# Mutating a nanobody against a bacterial nucleotidyltransferase domain-containing protein

Target sequence: MIPATGKTQVERVVRAFAEELVKRLGGQIYEVIWYGSTARGDAEEESDIDVAVICQSDDAKAEDFIWTIASEFGLEHDTFLDVRVISGERFYGEWGQLSYLAEDIQKEGIPIWKRSERATATN

Starting nanobody, numbered sequentially along the chain: QVQLVESGGGLVQPGGSLRLSCAASGFTISKAVMGWYRQAPGKQRELVARFTFFGLTRYADSVKGRFTISGDNAKNTVYLQMNSLKPEDTAVYYCNAHVLRRGEYRYFEKYWGQGTQVTVSS

Computed backbone of the complex, before any changes:
């Protein structure tokens, strides 16, 4: 945890992470959402940063690739990005309506990046 | 059930060396991101060294070239070799683990050891 870390500094880290994800994965990334205690503003000093990445696939290859990027950013910023990789099919479907985790993300999360809604809507 | 037990701290003169050990139980270190942090009185805890199961390592700038993090999977133990110690290295050193867990989704669970005191003083 950085001594001057408020929500603004954590948000900058998450936004940079989202930009890198989109740079590497393009249209495969649907949304990046910052949630949990750091987003609520009630984080402890050593709290991890919770980030949801909504993307085309949540299979093991996608998770590993995204976690590699998250590990690089966490190391660089002396923090840990605890990333949840969730497919759009699951997040926008029935799981997203019924899961406590999905409810936390959707209700309390701060959207950081979202793919174009017009492109998403036509597909 | 998860335990991280640090050892190897103590009093040492400037220029000396110490090796810290962190014995892990309840998980395998090959399934975790392992690290060493330190906290001096009145200061915030800071990263000293970390390595990931992807093979990435990072050292704080103040310890590069002097400290080396390593692991022994057979003993399930992580080490911090500290050479050329300086008074400013005086701190409580903590072992930290982000352990990969599987539930509905893969996630990391964070654990801390209780710390071991390192004092560098003439």
């Amino acid at each position: 945890m950085i001594p001057a870390t408020g929500k603004t500094q954590v948000e900058r880290v998450v936004r940079a992470f989202a930009e890198e994800l989109v740079k590497r994965l393009g249209g495969q990334i649907y949304e990046v959402i910052w949630y949990g205690s750091t987003a609520r503003g009630d984080a402890e000093e050593e709290s991890d940063i919770d980030v949801a990445v909504i993307c085309q696939s949540d299979d093991a290859k996608a998770e590993d690739f995204i976690w590699t990027i998250a590990s690089e950013f966490g190391l660089e910023h002396d923090t840990f990005l605890d990333v949840r990789v969730i497919s759009g099919e699951r997040f926008y479907g029935e799981w997203g309506q019924l899961s406590y985790l999905a409810e936390d993300i959707q209700k309390e999360g701060i959207p950081i990046w979202k793919r174009s809604e017009r492109a998403t809507a036509t597909n | 059930q998860v335990q991280l037990v640090e050892s190897g701290g103590g009093l040492v003169q400037p220029g000396g060396s110490l090796r810290l050990s962190c014995a892990a139980s309840g998980f395998t270190i090959s399934k975790a991101v392992m690290g060493w942090y330190r906290q001096a009185p009145g200061k915030q805890r800071e990263l000293v060294a970390r390595f990931t199961f992807f093979g990435l390592t990072r050292y704080a700038d103040s310890v590069k070239g002097r400290f080396t993090i390593s692991g022994d999977n057979a003993k399930n133990t992580v080490y911090l070799q500290m050479n050329s110690l300086k008074p400013e290295d005086t701190a409580v050193y903590y072992c930290n683990a982000h352990v990969l867990r599987r539930g509905e989704y893969r996630y990391f669970e964070k654990y801390w050891g209780q710390g071991t005191q390192v004092t560098v003083s003439s």

All structures and binding effects here are computed, not measured.

## Arginine 50 to valine and leucine 100 to glutamine

What does changing CDR2 and CDR3 together do?

Prediction: Binding is essentially unchanged. Neither the start nor the mutant settles into a reliable position on the target, so no contacts can be compared. The start remains the running best.

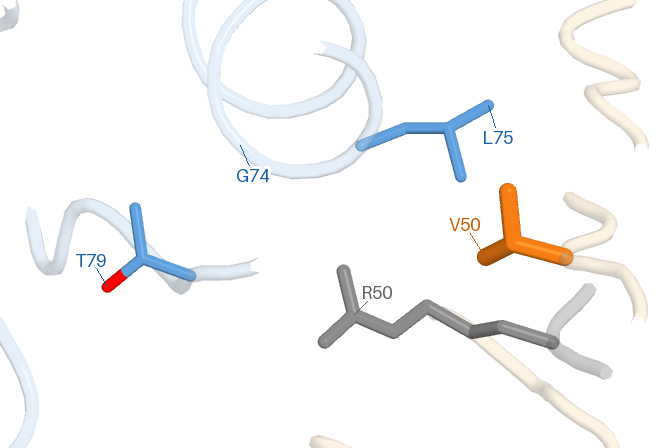
Arginine 50 to valine near Gly74, Leu75 and Thr79, with the old side chain gray, the new one orange and target residues blue. Here and below, any dashes link polar atoms that lie close in one sampled model; a bond that most other predictions lack is treated as absent in the text.

## Lysine 110 to threonine

How does CDR3 fare without this positive charge?

Prediction: The mutant is expected to be a weaker binder and is dropped. Its placement is still uncertain, leaving the cause unclear.

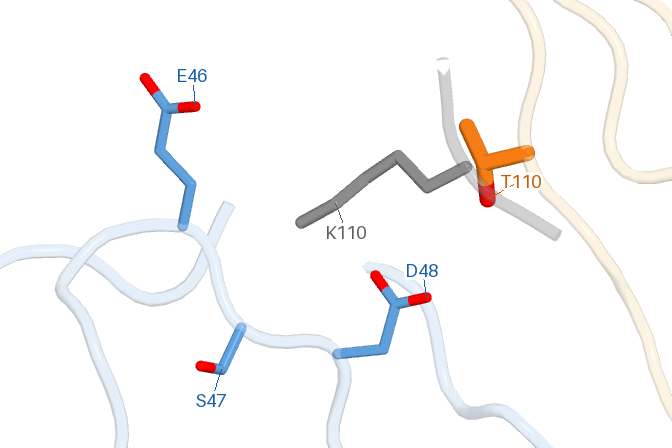
Lysine 110 to threonine near target Glu46, Ser47 and Asp48.

## Tyrosine 107 to phenylalanine

Does this CDR3 ring's hydroxyl matter?

Prediction: Removing it makes little difference to binding. No dependable binding mode emerges, and tyrosine stays.

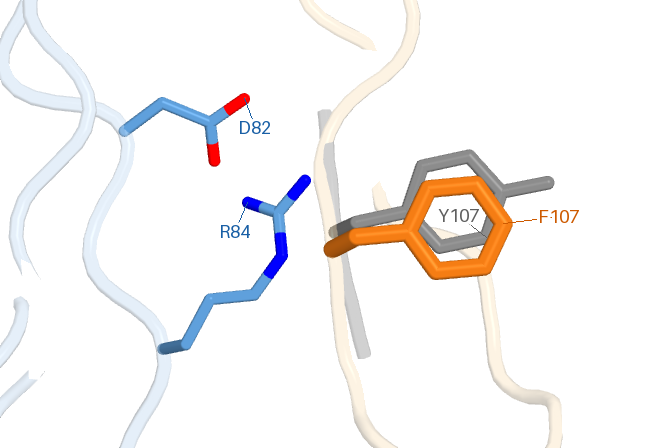
Tyrosine 107 to phenylalanine near target Asp82 and Arg84.

## Phenylalanine 54 to methionine

What if a CDR2 ring becomes a flexible, nonpolar chain?

Prediction: The mutant is about level with the start. The interface remains unresolved, and the mutation is set aside.

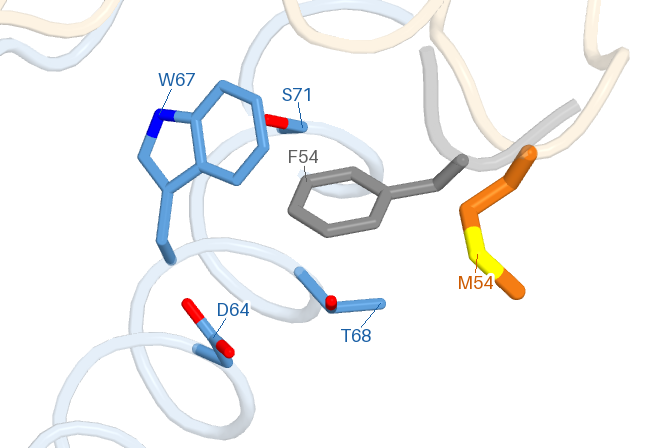
Phenylalanine 54 to methionine near target Asp64, Trp67, Thr68 and Ser71.

## Histidine 98 to aspartate

How does an acid early in CDR3 fare?

Prediction: It is predicted to diminish binding. With neither version placed convincingly, contacts offer no explanation. Histidine stays.

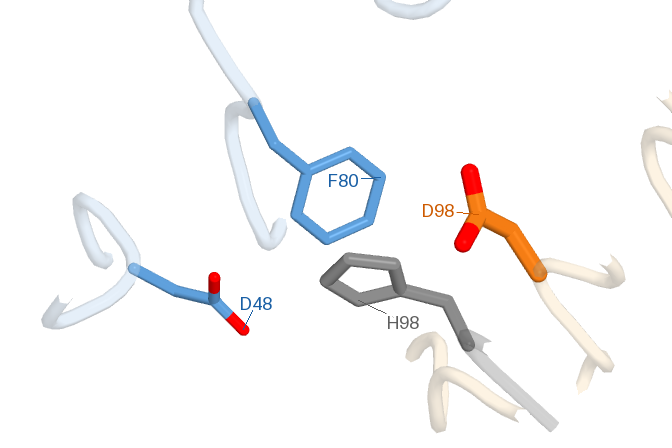
Histidine 98 to aspartate near target Asp48 and Phe80.

## Phenylalanine 54 to asparagine and arginine 106 to leucine

What happens when CDR2 gains a polar residue and CDR3 a nonpolar one?

Prediction: The mutant is expected to be a far stronger binder and becomes the running best. A well-defined complex now appears. The nanobody's Asn54 hydrogen-bonds to the target's Glu72, while Leu106 rests against the target's Glu63 and Val85. Leu106 also makes a backbone-to-backbone hydrogen bond with Val85, which lies in a strand. Such pairing may fix the loop in place, but the credit cannot be divided between the two mutations.

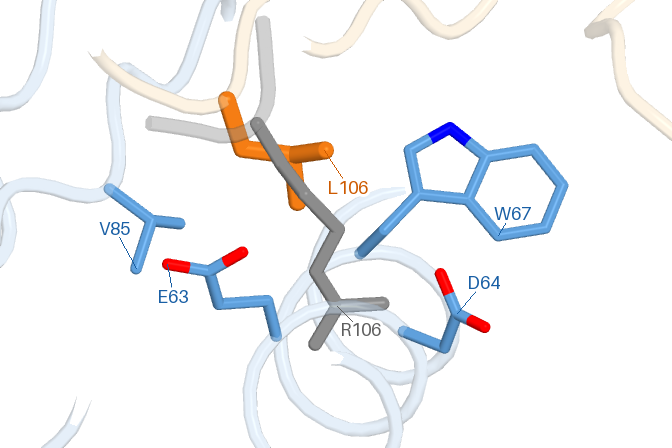
Arginine 106 to leucine near target Glu63, Trp67 and Val85, with the old binder overlaid on the new pose.

## Leucine 100 to lysine

What does a positive charge do at this CDR3 position?

Prediction: Binding stays about the same. Like leucine, lysine lies against the target's helical Trp67, and it adds a salt bridge to Asp64. That bridge and some extra packing elsewhere bring no clear benefit, so the running best keeps leucine.

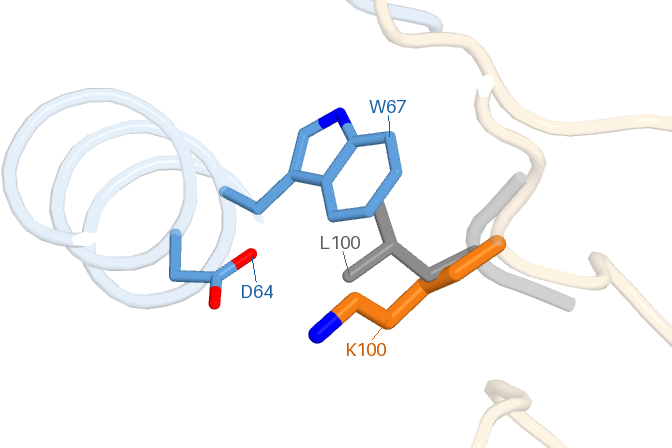
Leucine 100 to lysine beside target Asp64 and Trp67.

## Phenylalanine 108 to isoleucine

How does a smaller, branched side chain compare in CDR3?

Prediction: This mutant is a better predicted binder and takes over as the running best. Isoleucine keeps the ring's contacts with the target's Trp67 and Phe80 and adds Asp82. The nanobody's Val33 and Phe53 also reach target Trp67 and Ser71, respectively, suggesting that less bulk lets the surfaces settle together.

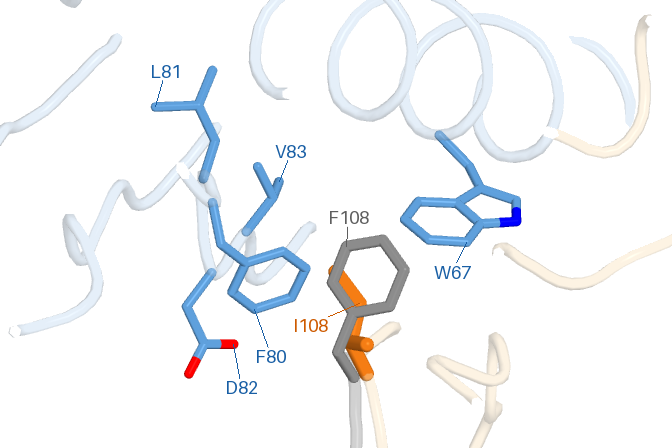
Phenylalanine 108 to isoleucine among target Trp67, Phe80 and Asp82.

## Leucine 106 to glutamine

What if this CDR3 residue turns polar?

Prediction: The mutation is predicted to diminish binding sharply and is rejected. Glutamine touches the target's Glu63 and Trp67 but loses both the packing and the backbone bond with Val85. In CDR2, Phe53 and Arg58 also lose contacts. A nonpolar side chain probably helps hold the backbone against the target's strand.

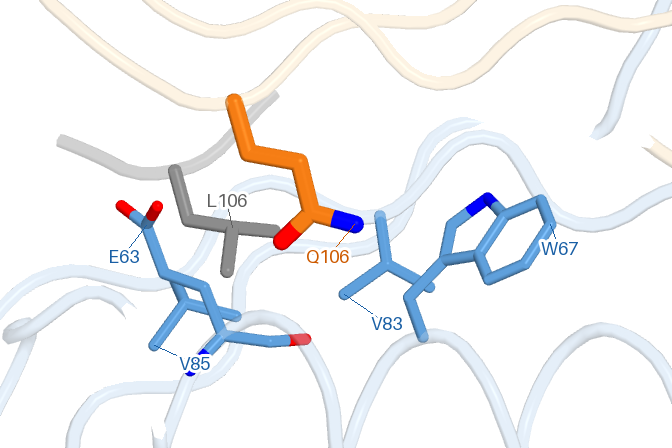
Leucine 106 to glutamine near target Glu63, Trp67 and Val85.

## Valine 33 to proline

How does proline fare in CDR1?

Prediction: The mutant is a much poorer predicted binder, so valine stays. Both residues touch the target's Trp67, but the nanobody's Lys110 loses its salt bridge to target Asp82. The local contacts do not explain the drop; proline's rigid backbone and missing amide hydrogen may disturb the fold.

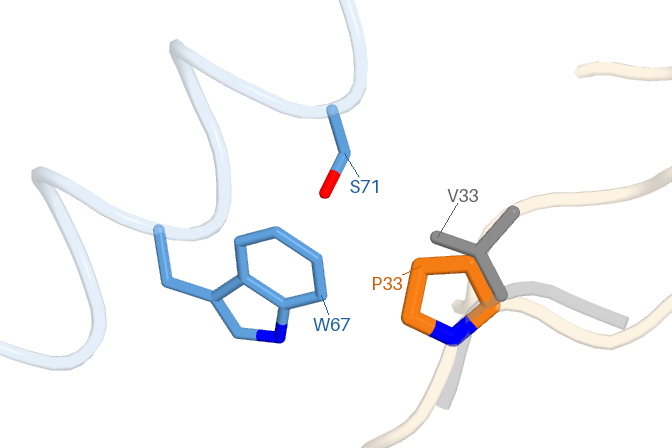
Valine 33 to proline near target Trp67 and Ser71.

## Isoleucine 108 to asparagine

What does a similarly sized amide do at this CDR3 site?

Prediction: Expected binding is far weaker, and isoleucine is retained. Asparagine still meets the target's Trp67 and Phe80, and even hydrogen-bonds to Asp82. However, the nanobody's Leu106 loses its backbone bond to Val85, and Tyr105 leaves target Ile86. One new hydrogen bond seems poor compensation for putting a polar group beside two aromatic rings.

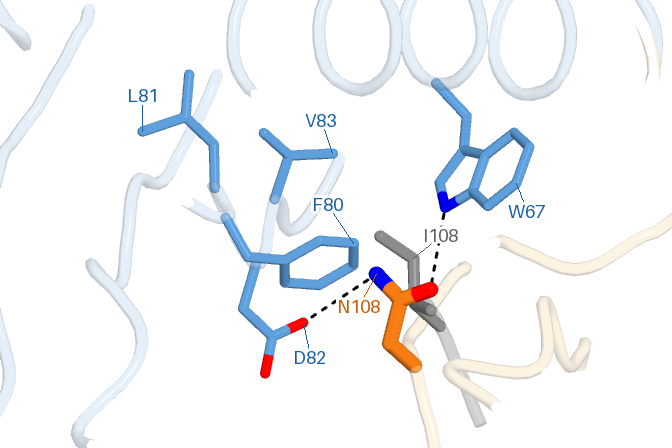
Isoleucine 108 to asparagine among target Trp67, Phe80 and Asp82.

## Leucine 100 to lysine, alongside Ile108

How does this CDR3 mutation behave in the current running best?

Prediction: Here it is predicted to boost binding, and it is carried forward. Lysine again keeps the contact with the target's Trp67 and bridges to Asp64, although the nanobody's Arg58 loses hold of target Glu76. The background differs from the earlier attempt only at position 108, so the value of the bridge may depend on how the loop sits.

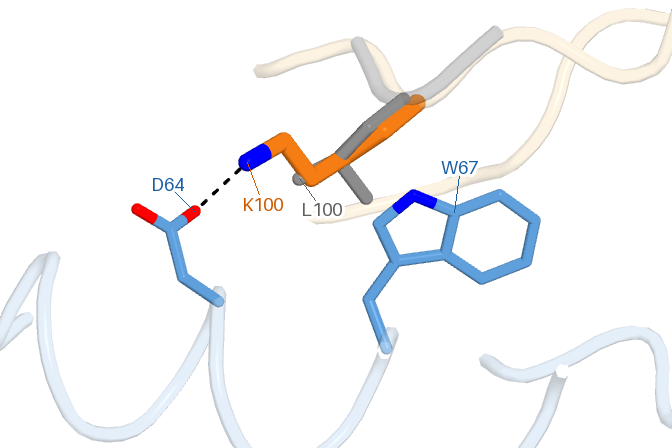
Leucine 100 to lysine beside target Asp64 and Trp67.

## Lysine 31 to aspartate

What follows from reversing a charge in CDR1?

Prediction: The mutant is expected to be a stronger binder and becomes the running best. Either residue only grazes the target's Trp67, so direct contacts do not explain the gain. The effect may be indirect, as packing shifts elsewhere: the nanobody's Leu106 gains Trp67 and Ile108 gains Asp82, while Phe53 and Ile108 lose other contacts.

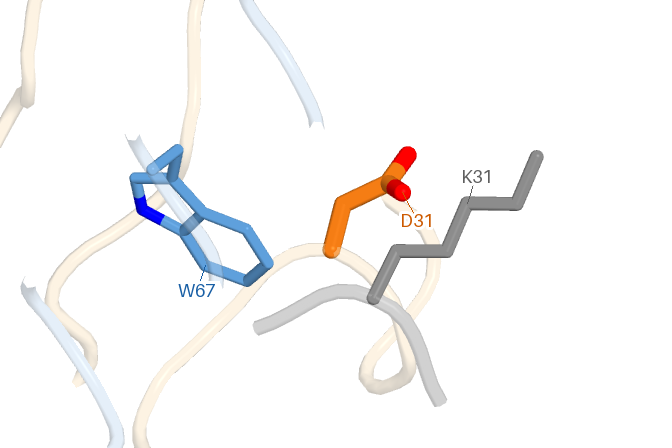
Lysine 31 to aspartate near target Trp67.

## Histidine 98 to phenylalanine and lysine 100 to valine

What if two CDR3 residues become more hydrophobic?

Prediction: The pair is predicted to diminish binding greatly and is discarded. His98 had rested against the target's Phe80, and Lys100 had engaged Asp64 and Trp67. The mutant can no longer be placed reliably, and either mutation, or both, could be responsible.

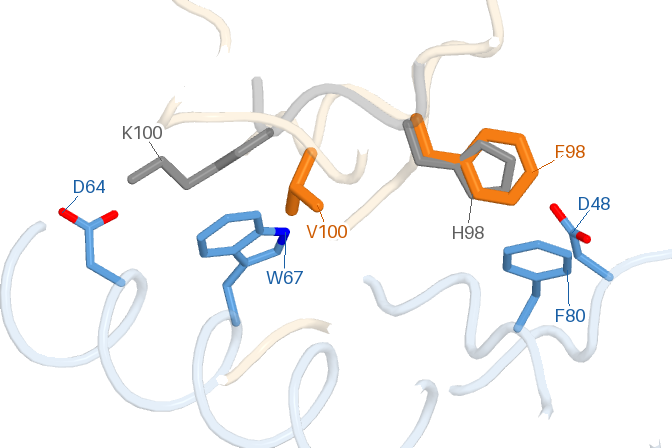
Histidine 98 to phenylalanine and lysine 100 to valine near target Asp64, Trp67 and Phe80, with the mutant overlaid on the earlier pose.

## Isoleucine 108 to phenylalanine

What does restoring the original CDR3 ring do now?

Prediction: The mutant is a poorer predicted binder, and isoleucine stays. Phenylalanine touches more of the target, adding Phe80 and Val83 to Trp67 and Asp82, but the nanobody's Lys110 loses its bridge to Asp82. Together with the asparagine result, this suggests a site suited to a nonpolar residue of moderate size.

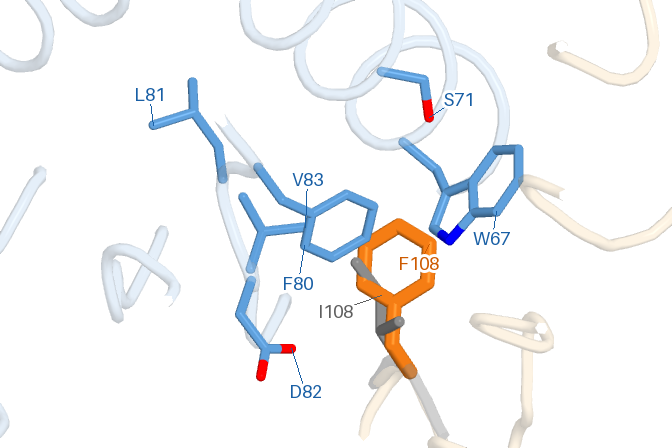
Isoleucine 108 to phenylalanine among target Trp67, Phe80, Asp82 and Val83.

## Arginine 50 to glutamate

How does a charge reversal in CDR2 fare?

Prediction: Weaker binding is expected, so arginine remains. It hydrogen-bonds to the backbone of the target's Gly74 and Thr79 and leans on Leu75 and Phe80. Glutamate merely brushes Leu75, probably because it is shorter and cannot donate hydrogen bonds to backbone carbonyls. The earlier mutant carrying valine here had no defined interface to lose.

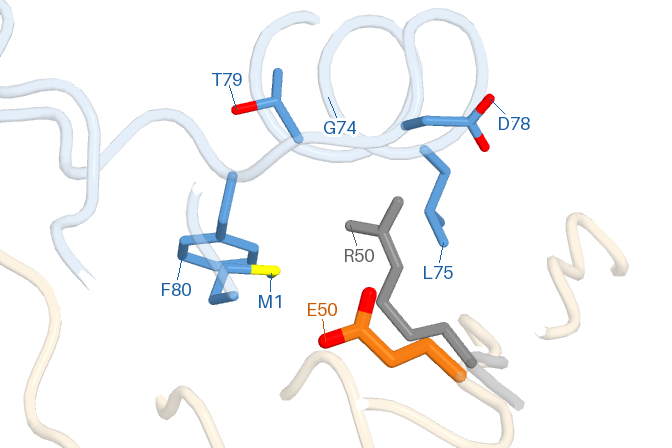
Arginine 50 to glutamate near target Gly74, Leu75, Thr79 and Phe80.

## Arginine 102 to phenylalanine and leucine 106 to isoleucine

What do a new ring and a leucine isomer do to CDR3?

Prediction: This is a far poorer predicted binder and is not kept. Arg102 had touched the target's Ala60 and formed salt bridges with Glu63 and Asp64, whereas phenylalanine hardly reaches Glu63. Ile106 preserves leucine's contacts, including the backbone bond. The lost bridges are the likelier cause, though neither mutation is tested alone.

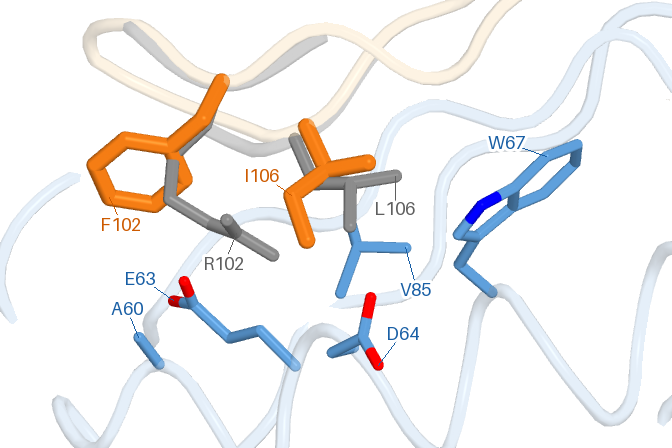
Arginine 102 to phenylalanine and leucine 106 to isoleucine near target Glu63, Asp64 and Val85.

## Threonine 52 to leucine

What does a longer, nonpolar side chain do in CDR2?

Prediction: It is predicted to boost binding, giving a new running best. Threonine touched the target's Leu75, while leucine lies against Ser71 and Glu72 in the same helix. Its extra reach plausibly covers that surface better.

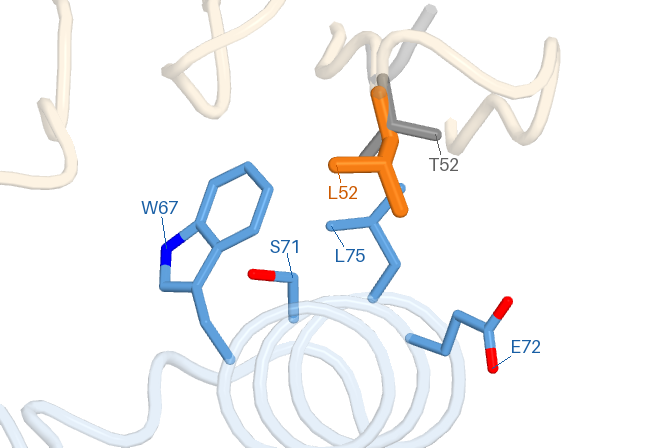
Threonine 52 to leucine near target Ser71, Glu72 and Leu75.

## What this target wants from a binder

The overall best carries Asp31, Leu52, Asn54, Lys100, Leu106 and Ile108. It has a confidently modelled interface and is predicted to bind far better than the start.

Final nanobody: QVQLVESGGGLVQPGGSLRLSCAASGFTISDAVMGWYRQAPGKQRELVARFLFNGLTRYADSVKGRFTISGDNAKNTVYLQMNSLKPEDTAVYYCNAHVKRRGEYLYIEKYWGQGTQVTVSS

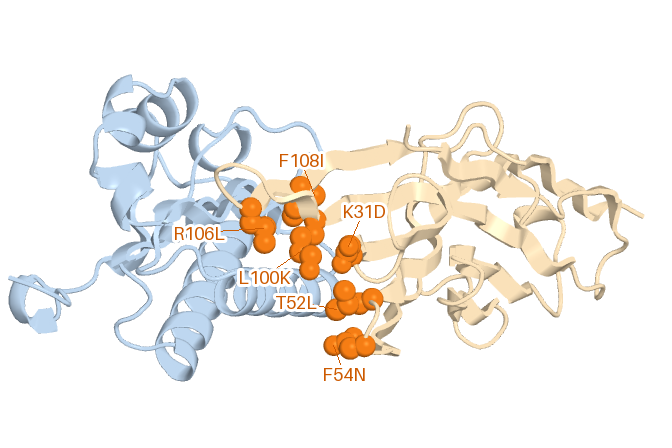
The final complex, with the target pale blue, the nanobody pale orange and side chains that differ from the start as orange spheres.

The predictions favor a CDR3 with a nonpolar center. Leucine at 106 pairs its backbone with the target's Val85, and isoleucine at 108 fits against Trp67 and Phe80. Nearby, the nanobody's His98 touches Phe80, and Tyr105 lies against target Arg84, Ile86, Trp95 and Leu101.

Around that center, they favor positive side chains facing the target's acids: Lys100 at Asp64, Arg102 at Glu63 and Asp64, and Lys110 at Asp48 and Asp82. In CDR2, they favor arginine at 50 for backbone hydrogen bonds and leucine at 52 against the helix, with Asn54 bonding to target Glu72. Aspartate is preferred to lysine at 31, for unclear reasons.

The computed results argue against polar amides at 106 or 108, a bulky ring at 108, proline at 33, an acid at 50 or 98, and mutants that strip CDR3 of its salt-bridging residues.